Q: The target is a nucleoside 2-deoxyribosyltransferase from a Zixibacteria bacterium.

Target sequence: MKIFLGGIIQGSNVGSEICNQNYREQIKNILRKKYPDVEIFDPFEDHRHSVNYDDAQARRTFSMHLDELKSSDLMIAYLPQASLGTAIEMWEACRNGVPIVSISPLTTNWIVRFLTDKNFETIDSFEIFVIKNDLRKLFNRDQGHYRKIGEKV

Starting binder: SDFTEEDEDFAILMAQEGAQAVAQARGEDTSEVAKLEPTPENALAFFRENPEIYKLFLQAVDIMRAQ

In silico complex, binder last:
Amino acid sequence: MKIFLGGIIQGSNVGSEICNQNYREQIKNILRKKYPDVEIFDPFEDHRHSVNYDDAQARRTFSMHLDELKSSDLMIAYLPQASLGTAIEMWEACRNGVPIVSISPLTTNWIVRFLTDKNFETIDSFEIFVIKNDLRKLFNRDQGHYRKIGEKV
Amino acid sequence: SDFTEEDEDFAILMAQEGAQAVAQARGEDTSEVAKLEPTPENALAFFRENPEIYKLFLQAVDIMRAQ
Repeated sequence: MKIFLGGIIQGSNVGSEICNQNYREQIKNILRKKYPDVEIFDPFEDHRHSVNYDDAQARRTFSMHLDELKSSDLMIAYLPQASLGTAIEMWEACRNGVPIVSISPLTTNWIVRFLTDKNFETIDSFEIFVIKNDLRKLFNRDQGHYRKIGEKV
Repeated sequence: SDFTEEDEDFAILMAQEGAQAVAQARGEDTSEVAKLEPTPENALAFFRENPEIYKLFLQAVDIMRAQ
């Protein structure tokens, strides 16, 4: 099973007293505990030096991330705050039939409402779901999880 | 002329997300952005006010179509 871990890191930049929490690592640990052989692609860890890239390098890196996403069985999108880069990845996953689980309190965000197969408002609720359920049940679920804006749920 | 209904929906979704991201970066209240109607008019208004984000959006479209 291959998982693309999208989204942004939060909590580590506020106040600094609790900044040692890495929400991406917390999500990875939850997944590895349930699925010891899971392959997790983390674009942030893989290209931590991308801040120094010129435009051509940035385009190639982004294109490579989209290729990794399209070959993934599942996208997990951590969205504590709005992120255009994550939204583009979620759109690409949706278009390629890659199921999306989001972890976001942003329940009014259109990308969360319309592009995800399942949203969890907190990491704790995601953890409870993973303990009790098998994420692989989302594979091959629905070839049309995207729907036109304004259509019925 | 090549702008499909799917491309329109993508633009609308990205405009809402982009508007929220900009408000966050400026320390502004995002609640009004979250209440915006999902219309092409609102998406165009956002992109006119934020031309650098529109450029990034178009670059993303080009990359995804090349895939």

A: All structures and binding effects described here are predicted, not measured.

Q: The first step changes the binder's Q to I at position 20 and M to S at position 64. What happens?

A: Predicted binding is about unchanged. Position 20 trades a hydrogen bond to the target's N109 for contact with A82. Position 64 trades packing against target I88, W91 and E92 for hydrogen bonds to E92 and R95. The starting design remains the parent.

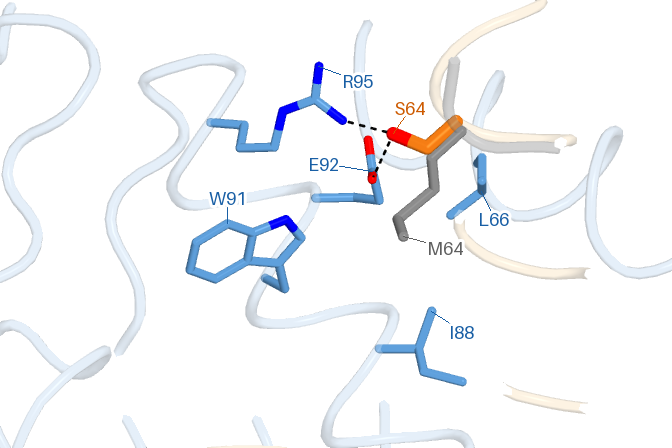
Position 64, M to S, near target W91, E92 and R95, with the old side chain gray, the new orange and the target blue. These views use one predicted model apiece and draw its polar contacts as dashes; only those that persist from model to model count as bonds in the text.

Q: What about F to W at position 10 and I to Q at position 63?

A: The predicted effect is negative, with no reliable binding pose. F10 lay against target I88 and W91, and I63 against R59, F62 and S63. Added bulk or polarity may disturb this packing.

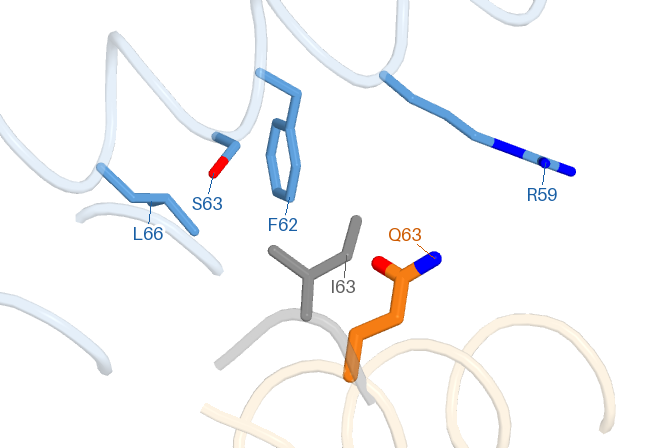
Position 63, I to Q, near target R59, F62 and S63.

Q: And Q to Y at position 16, with P to L at position 38?

A: The predicted effect is neutral. Y16 rests against target N109 and W110 but loses glutamine's hydrogen bond to the W110 backbone. L38 keeps W110 and loses I149.

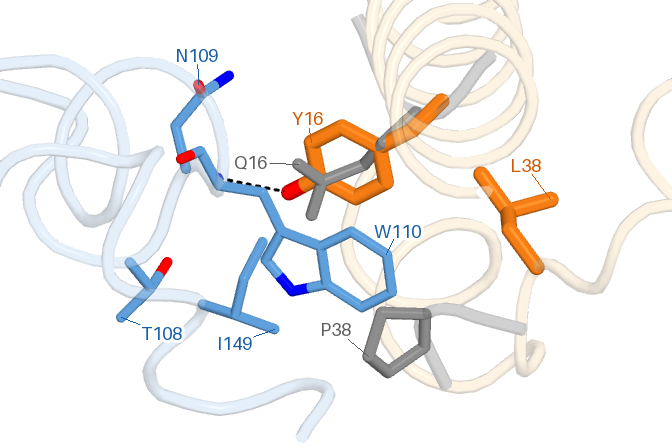
Q to Y at 16 and P to L at 38, near target N109, W110 and I149.

Q: Next come D to E at position 7, I to F at position 12 and Q to E at position 24.

A: This design is predicted to bind much more tightly and becomes the parent. I12 only grazed target I149, whereas F12 lies against W110, plausibly a favorable aromatic pairing. E7 has no lasting contact, and E24 retains the contacts with target Q81 and A82. Binder I53 and L56 also gain target L84. No mutation can be credited alone.

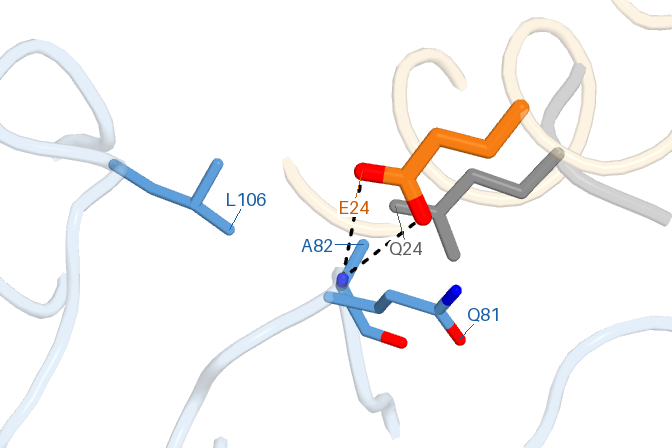
Position 24, Q to E, near target Q81 and A82.

Q: M to L at position 14 and I to V at position 53?

A: Predicted binding hardly moves. Both stay hydrophobic and against target L84, though position 14 loses I88.

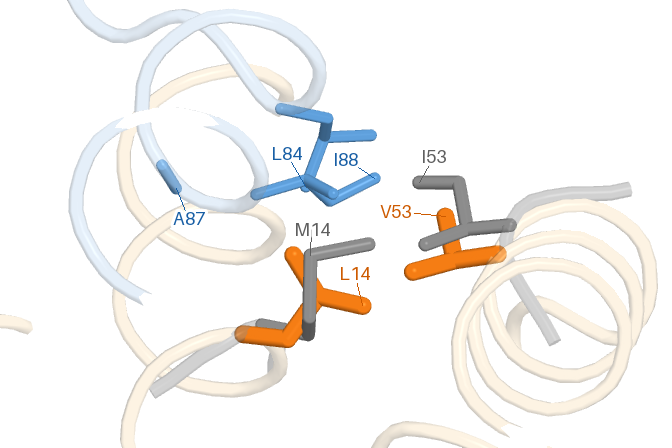
M to L at 14 and I to V at 53, near target L84 and I88.

Q: E to F at position 5, E to I at position 17 and I to L at position 53?

A: The variant is predicted to bind more weakly. F5 gives up a salt bridge to target K148. I17 cannot form glutamate's hydrogen bonds to target N109 and the S83 backbone, and no longer reaches L84 or A87. L53 keeps target L84.

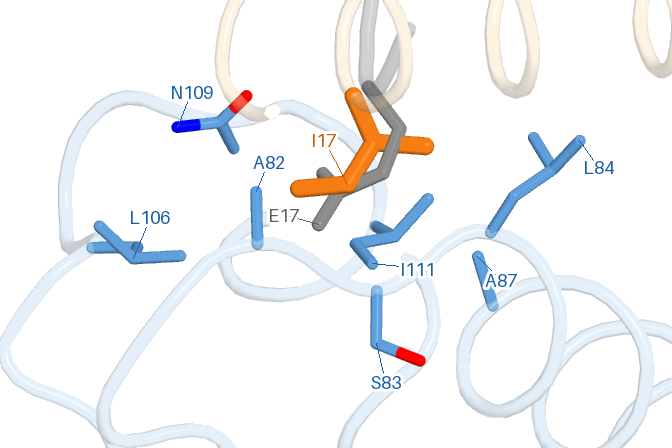
Position 17, E to I, near target S83, A87 and N109.

Q: E to D at position 17 and A to G at position 21?

A: The predicted effect is strongly negative. The shorter D17 still forms hydrogen bonds but loses packing against target L84, A87 and I111, suggesting that reach matters. G21, like alanine, only brushes target A82, but glycine may destabilize the first helix.

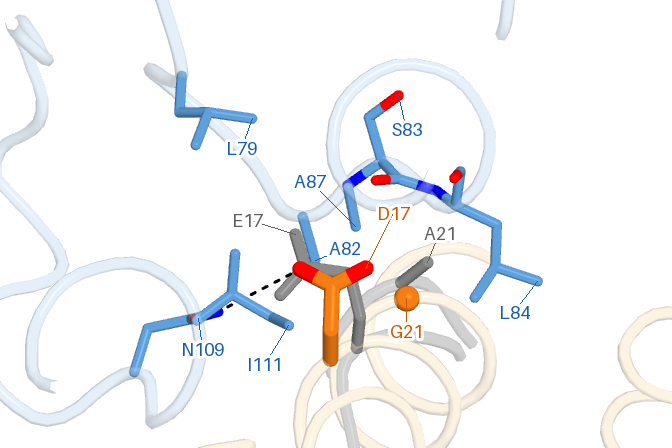
E to D at 17 and A to G at 21, near target A82, L84 and I111.

Q: A to M at position 15 and Q to D at position 20?

A: The pair is predicted to bind more tightly and is carried forward. The mutated residues' contacts do not explain why: M15 has no stable partner, and D20 loses the hydrogen bond to target N109. Elsewhere, binder K35 gains target T108 and W110, and P38 gains V153.

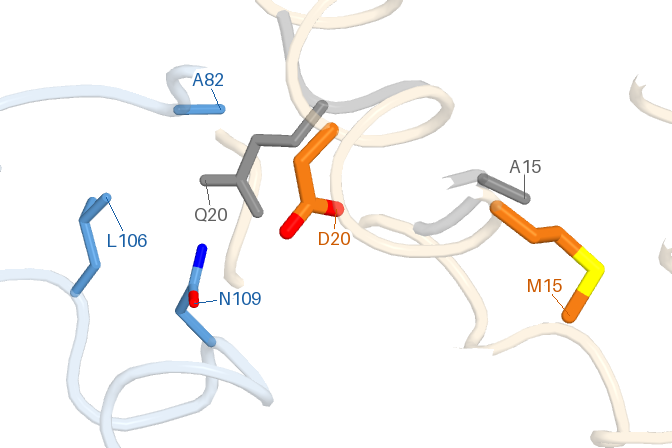
Q to D at 20 and A to M at 15, with target A82 and N109.

Q: E to K at position 24 and A to D at position 60?

A: Weaker binding is predicted. K24 loses the hydrogen bond to the target's A82 backbone. D60, on the fourth helix, puts a negative charge against the target's hydrophobic I88 and close to E92, which probably repels it.

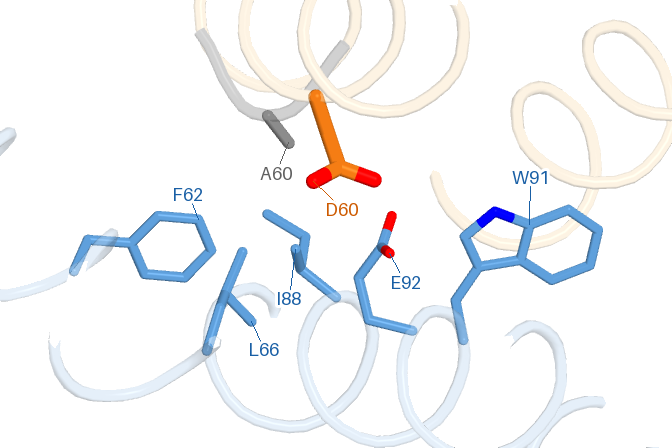
Position 60, A to D, near target I88 and E92.

Q: E to K at position 6 and L to R at position 13?

A: The predicted effect is strongly negative, and the binder's placement becomes uncertain. E6 formed a salt bridge with target R95, which lysine would likely repel. L13 nestled among target W91, W110, I111, L115 and I149, probably a poor setting for a charge.

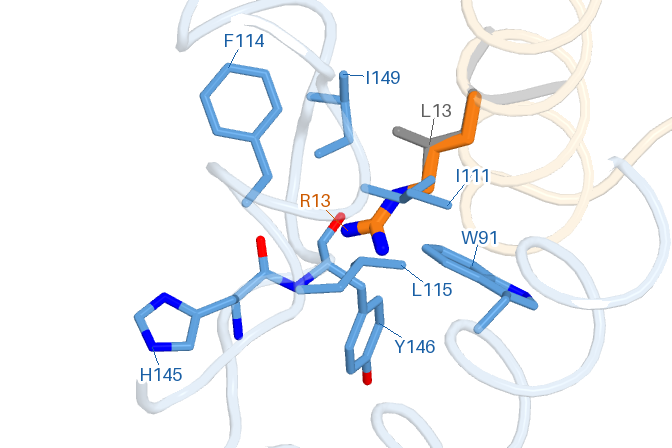
Position 13, L to R, overlaid on the parent's pose near target W91, L115 and I149.

Q: E to Q at position 17 and D to Q at position 20?

A: This variant is predicted to bind more tightly and becomes the parent. Q17 loses its hydrogen bonds but stays against target A82, L84, A87 and I111, where a neutral side chain may be easier to bury. The restored Q20 again hydrogen-bonds to target N109, and binder F12 and M15 gain contact with W110. Either mutation could be responsible.

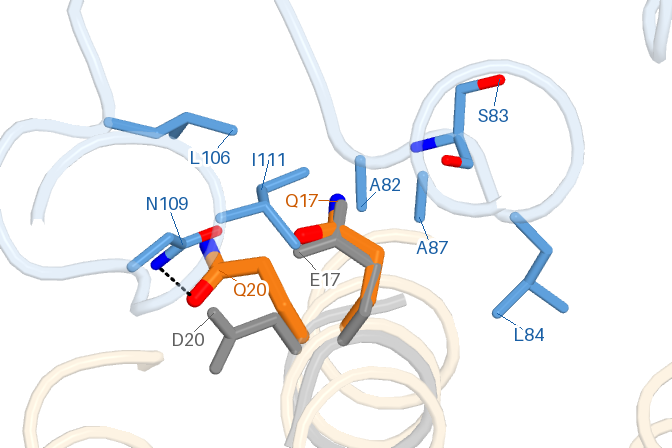
E to Q at 17 and D to Q at 20, near target A82, L84 and N109.

Q: Q to W at position 16 and E to W at position 37?

A: Binding is predicted to be much weaker, and no dependable pose emerges. Q16 hydrogen-bonded to the target's W110 backbone, while loop residue E37 skimmed W110. Tyrosine was tolerated at 16 earlier, so the paired tryptophans may simply be too bulky.

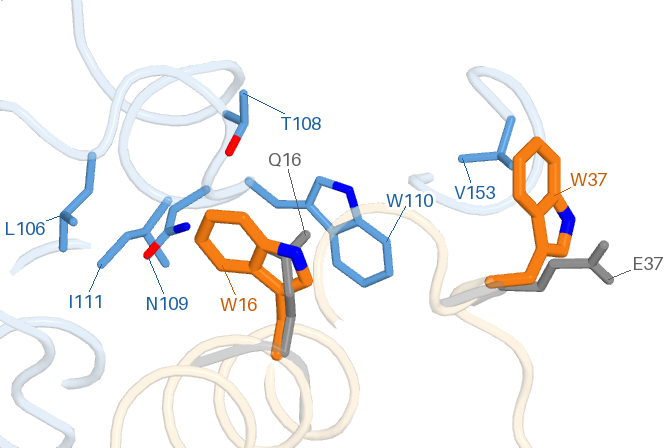
Q to W at 16 and E to W at 37, overlaid on the parent's pose near target N109 and W110.

Q: Q to G at position 20 and E to Q at position 37?

A: The predicted effect is negative. G20 loses the N109 hydrogen bond and most contact with target A82, while Q37 stays peripheral. Since isoleucine and aspartate were tolerated at 20, helix flexibility may matter more than that bond.

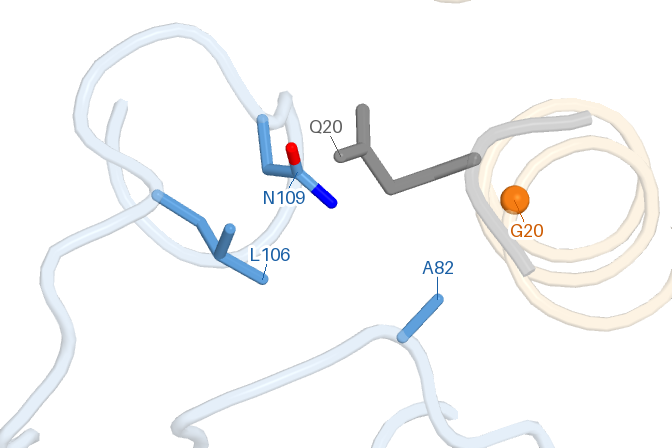
Position 20, Q to G, near target A82 and N109.

Q: F to W at position 10, E to Q at position 24 and M to F at position 64?

A: This design is predicted to bind far more weakly. W10 adds target A87, F64 adds I88 and R95, and Q24 keeps its hydrogen bond to the A82 backbone. Yet binder F12 loses target W110 and M14 loses I88, so the larger rings may displace their neighbors.

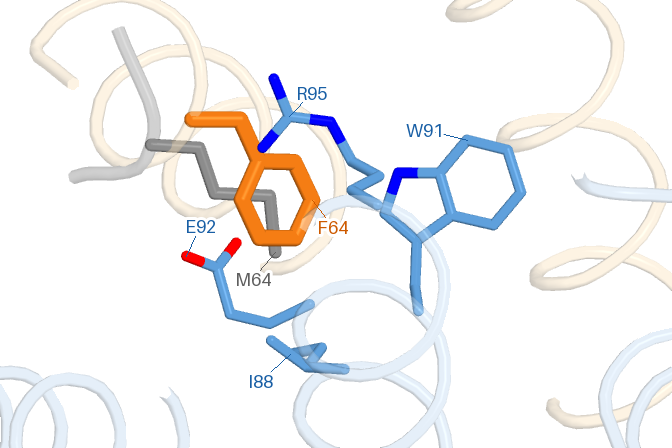
Position 64, M to F, near target I88, W91 and R95.

Q: E to Q at position 6 and D to A at position 9?

A: The predicted effect is roughly nil. Q6 swaps the salt bridge with target R95 for a hydrogen bond to Y146. A9 loses target K148 and I149, and binder E5 loses its bridge to K148. These polar contacts appear dispensable.

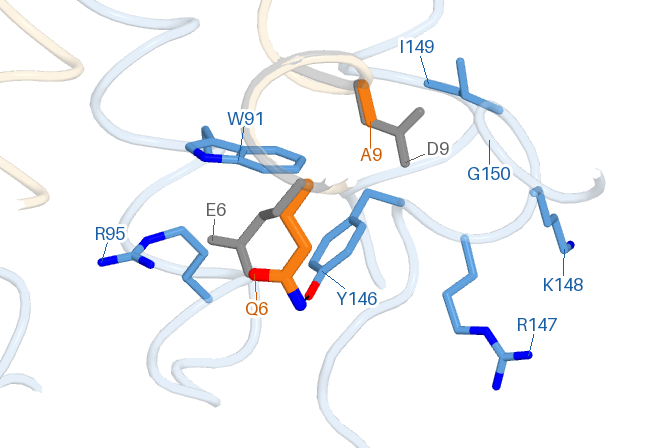
D to A at 9 and E to Q at 6, near target R95, Y146 and K148.

Q: E to T at position 6, F to H at position 10 and K to V at position 55?

A: Much weaker binding is predicted, without a trustworthy pose. T6 and V55 cannot form the salt bridges to target R95 and D55. Losing the R95 bridge was just tolerated, which shifts suspicion toward V55 or the more polar H10 at target I88 and W91.

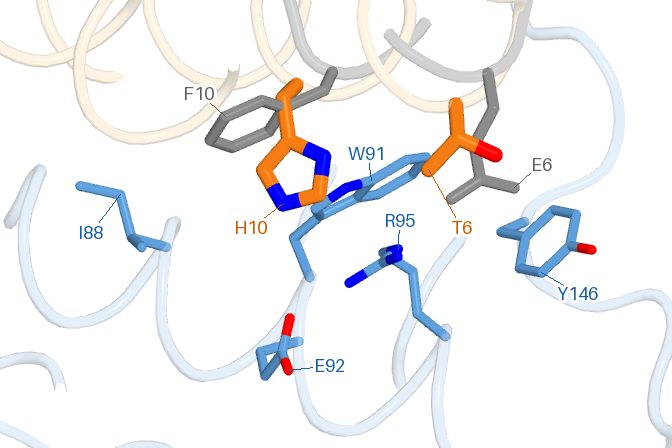
F to H at 10 and E to T at 6, overlaid on the parent's pose near target I88, W91 and R95.

Q: Q to N at position 17, L to G at position 56 and I to V at position 63?

A: The predicted effect is negative. N17 gains hydrogen bonds to target S83 and N109 but loses A82, L84 and A87. G56 largely abandons target L84 and I88, and V63 retains only F62. The shortened side chains probably leave gaps.

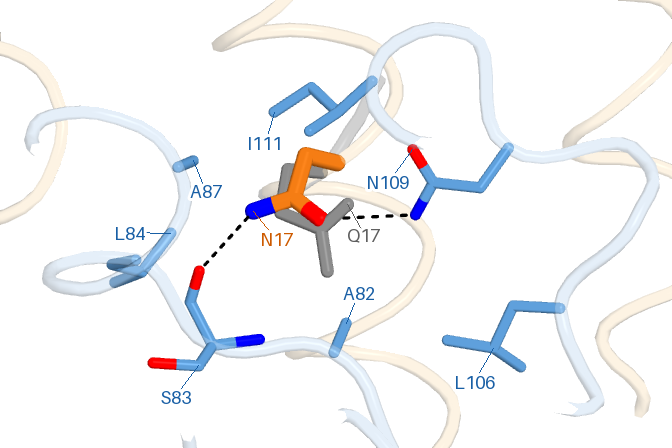
Position 17, Q to N, near target S83, L84 and N109.

Q: Which design is best overall?

A: The parent from the eleventh step, predicted to bind much more tightly than the start, with a confidently modelled interface. It carries E7, F12, M15, Q17 and E24.

Final binder: SDFTEEEEDFAFLMMQQGAQAVAEARGEDTSEVAKLEPTPENALAFFRENPEIYKLFLQAVDIMRAQ

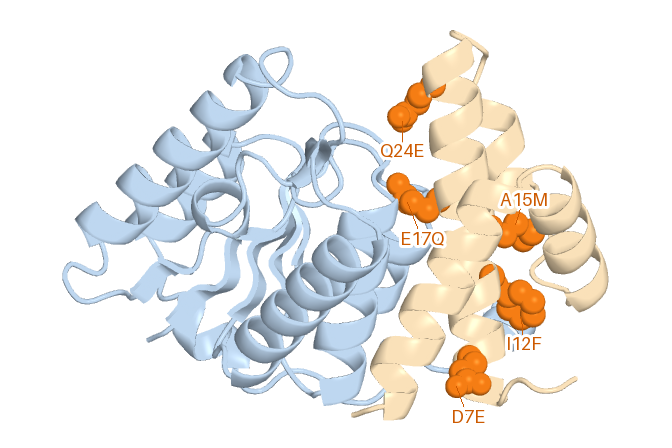
The final complex, target pale blue and binder pale orange, with side chains that differ from the start as orange spheres.

Q: What does this target want from a binder?

A: The predictions favor hydrophobic side chains of fitting size, though every step combines mutations, so individual roles are inferred. On the first helix, F10 and L13 meet the patch around target W91, M14 meets L84, and F12 and M15 meet W110. On the fourth, I53, L56, A60 and I63 cover target L84, I88 and F62.

Position 17 does best with a long, neutral, polar side chain, while Q16, Q20 and E24 supply hydrogen bonds to target W110, N109 and A82. The salt bridges from positions 5 and 6 seem less important.

The predictions disfavor charge at 13 or 60, W or H at 10, shorter side chains at 17, glycine within the helices, and paired tryptophans at 16 and 37.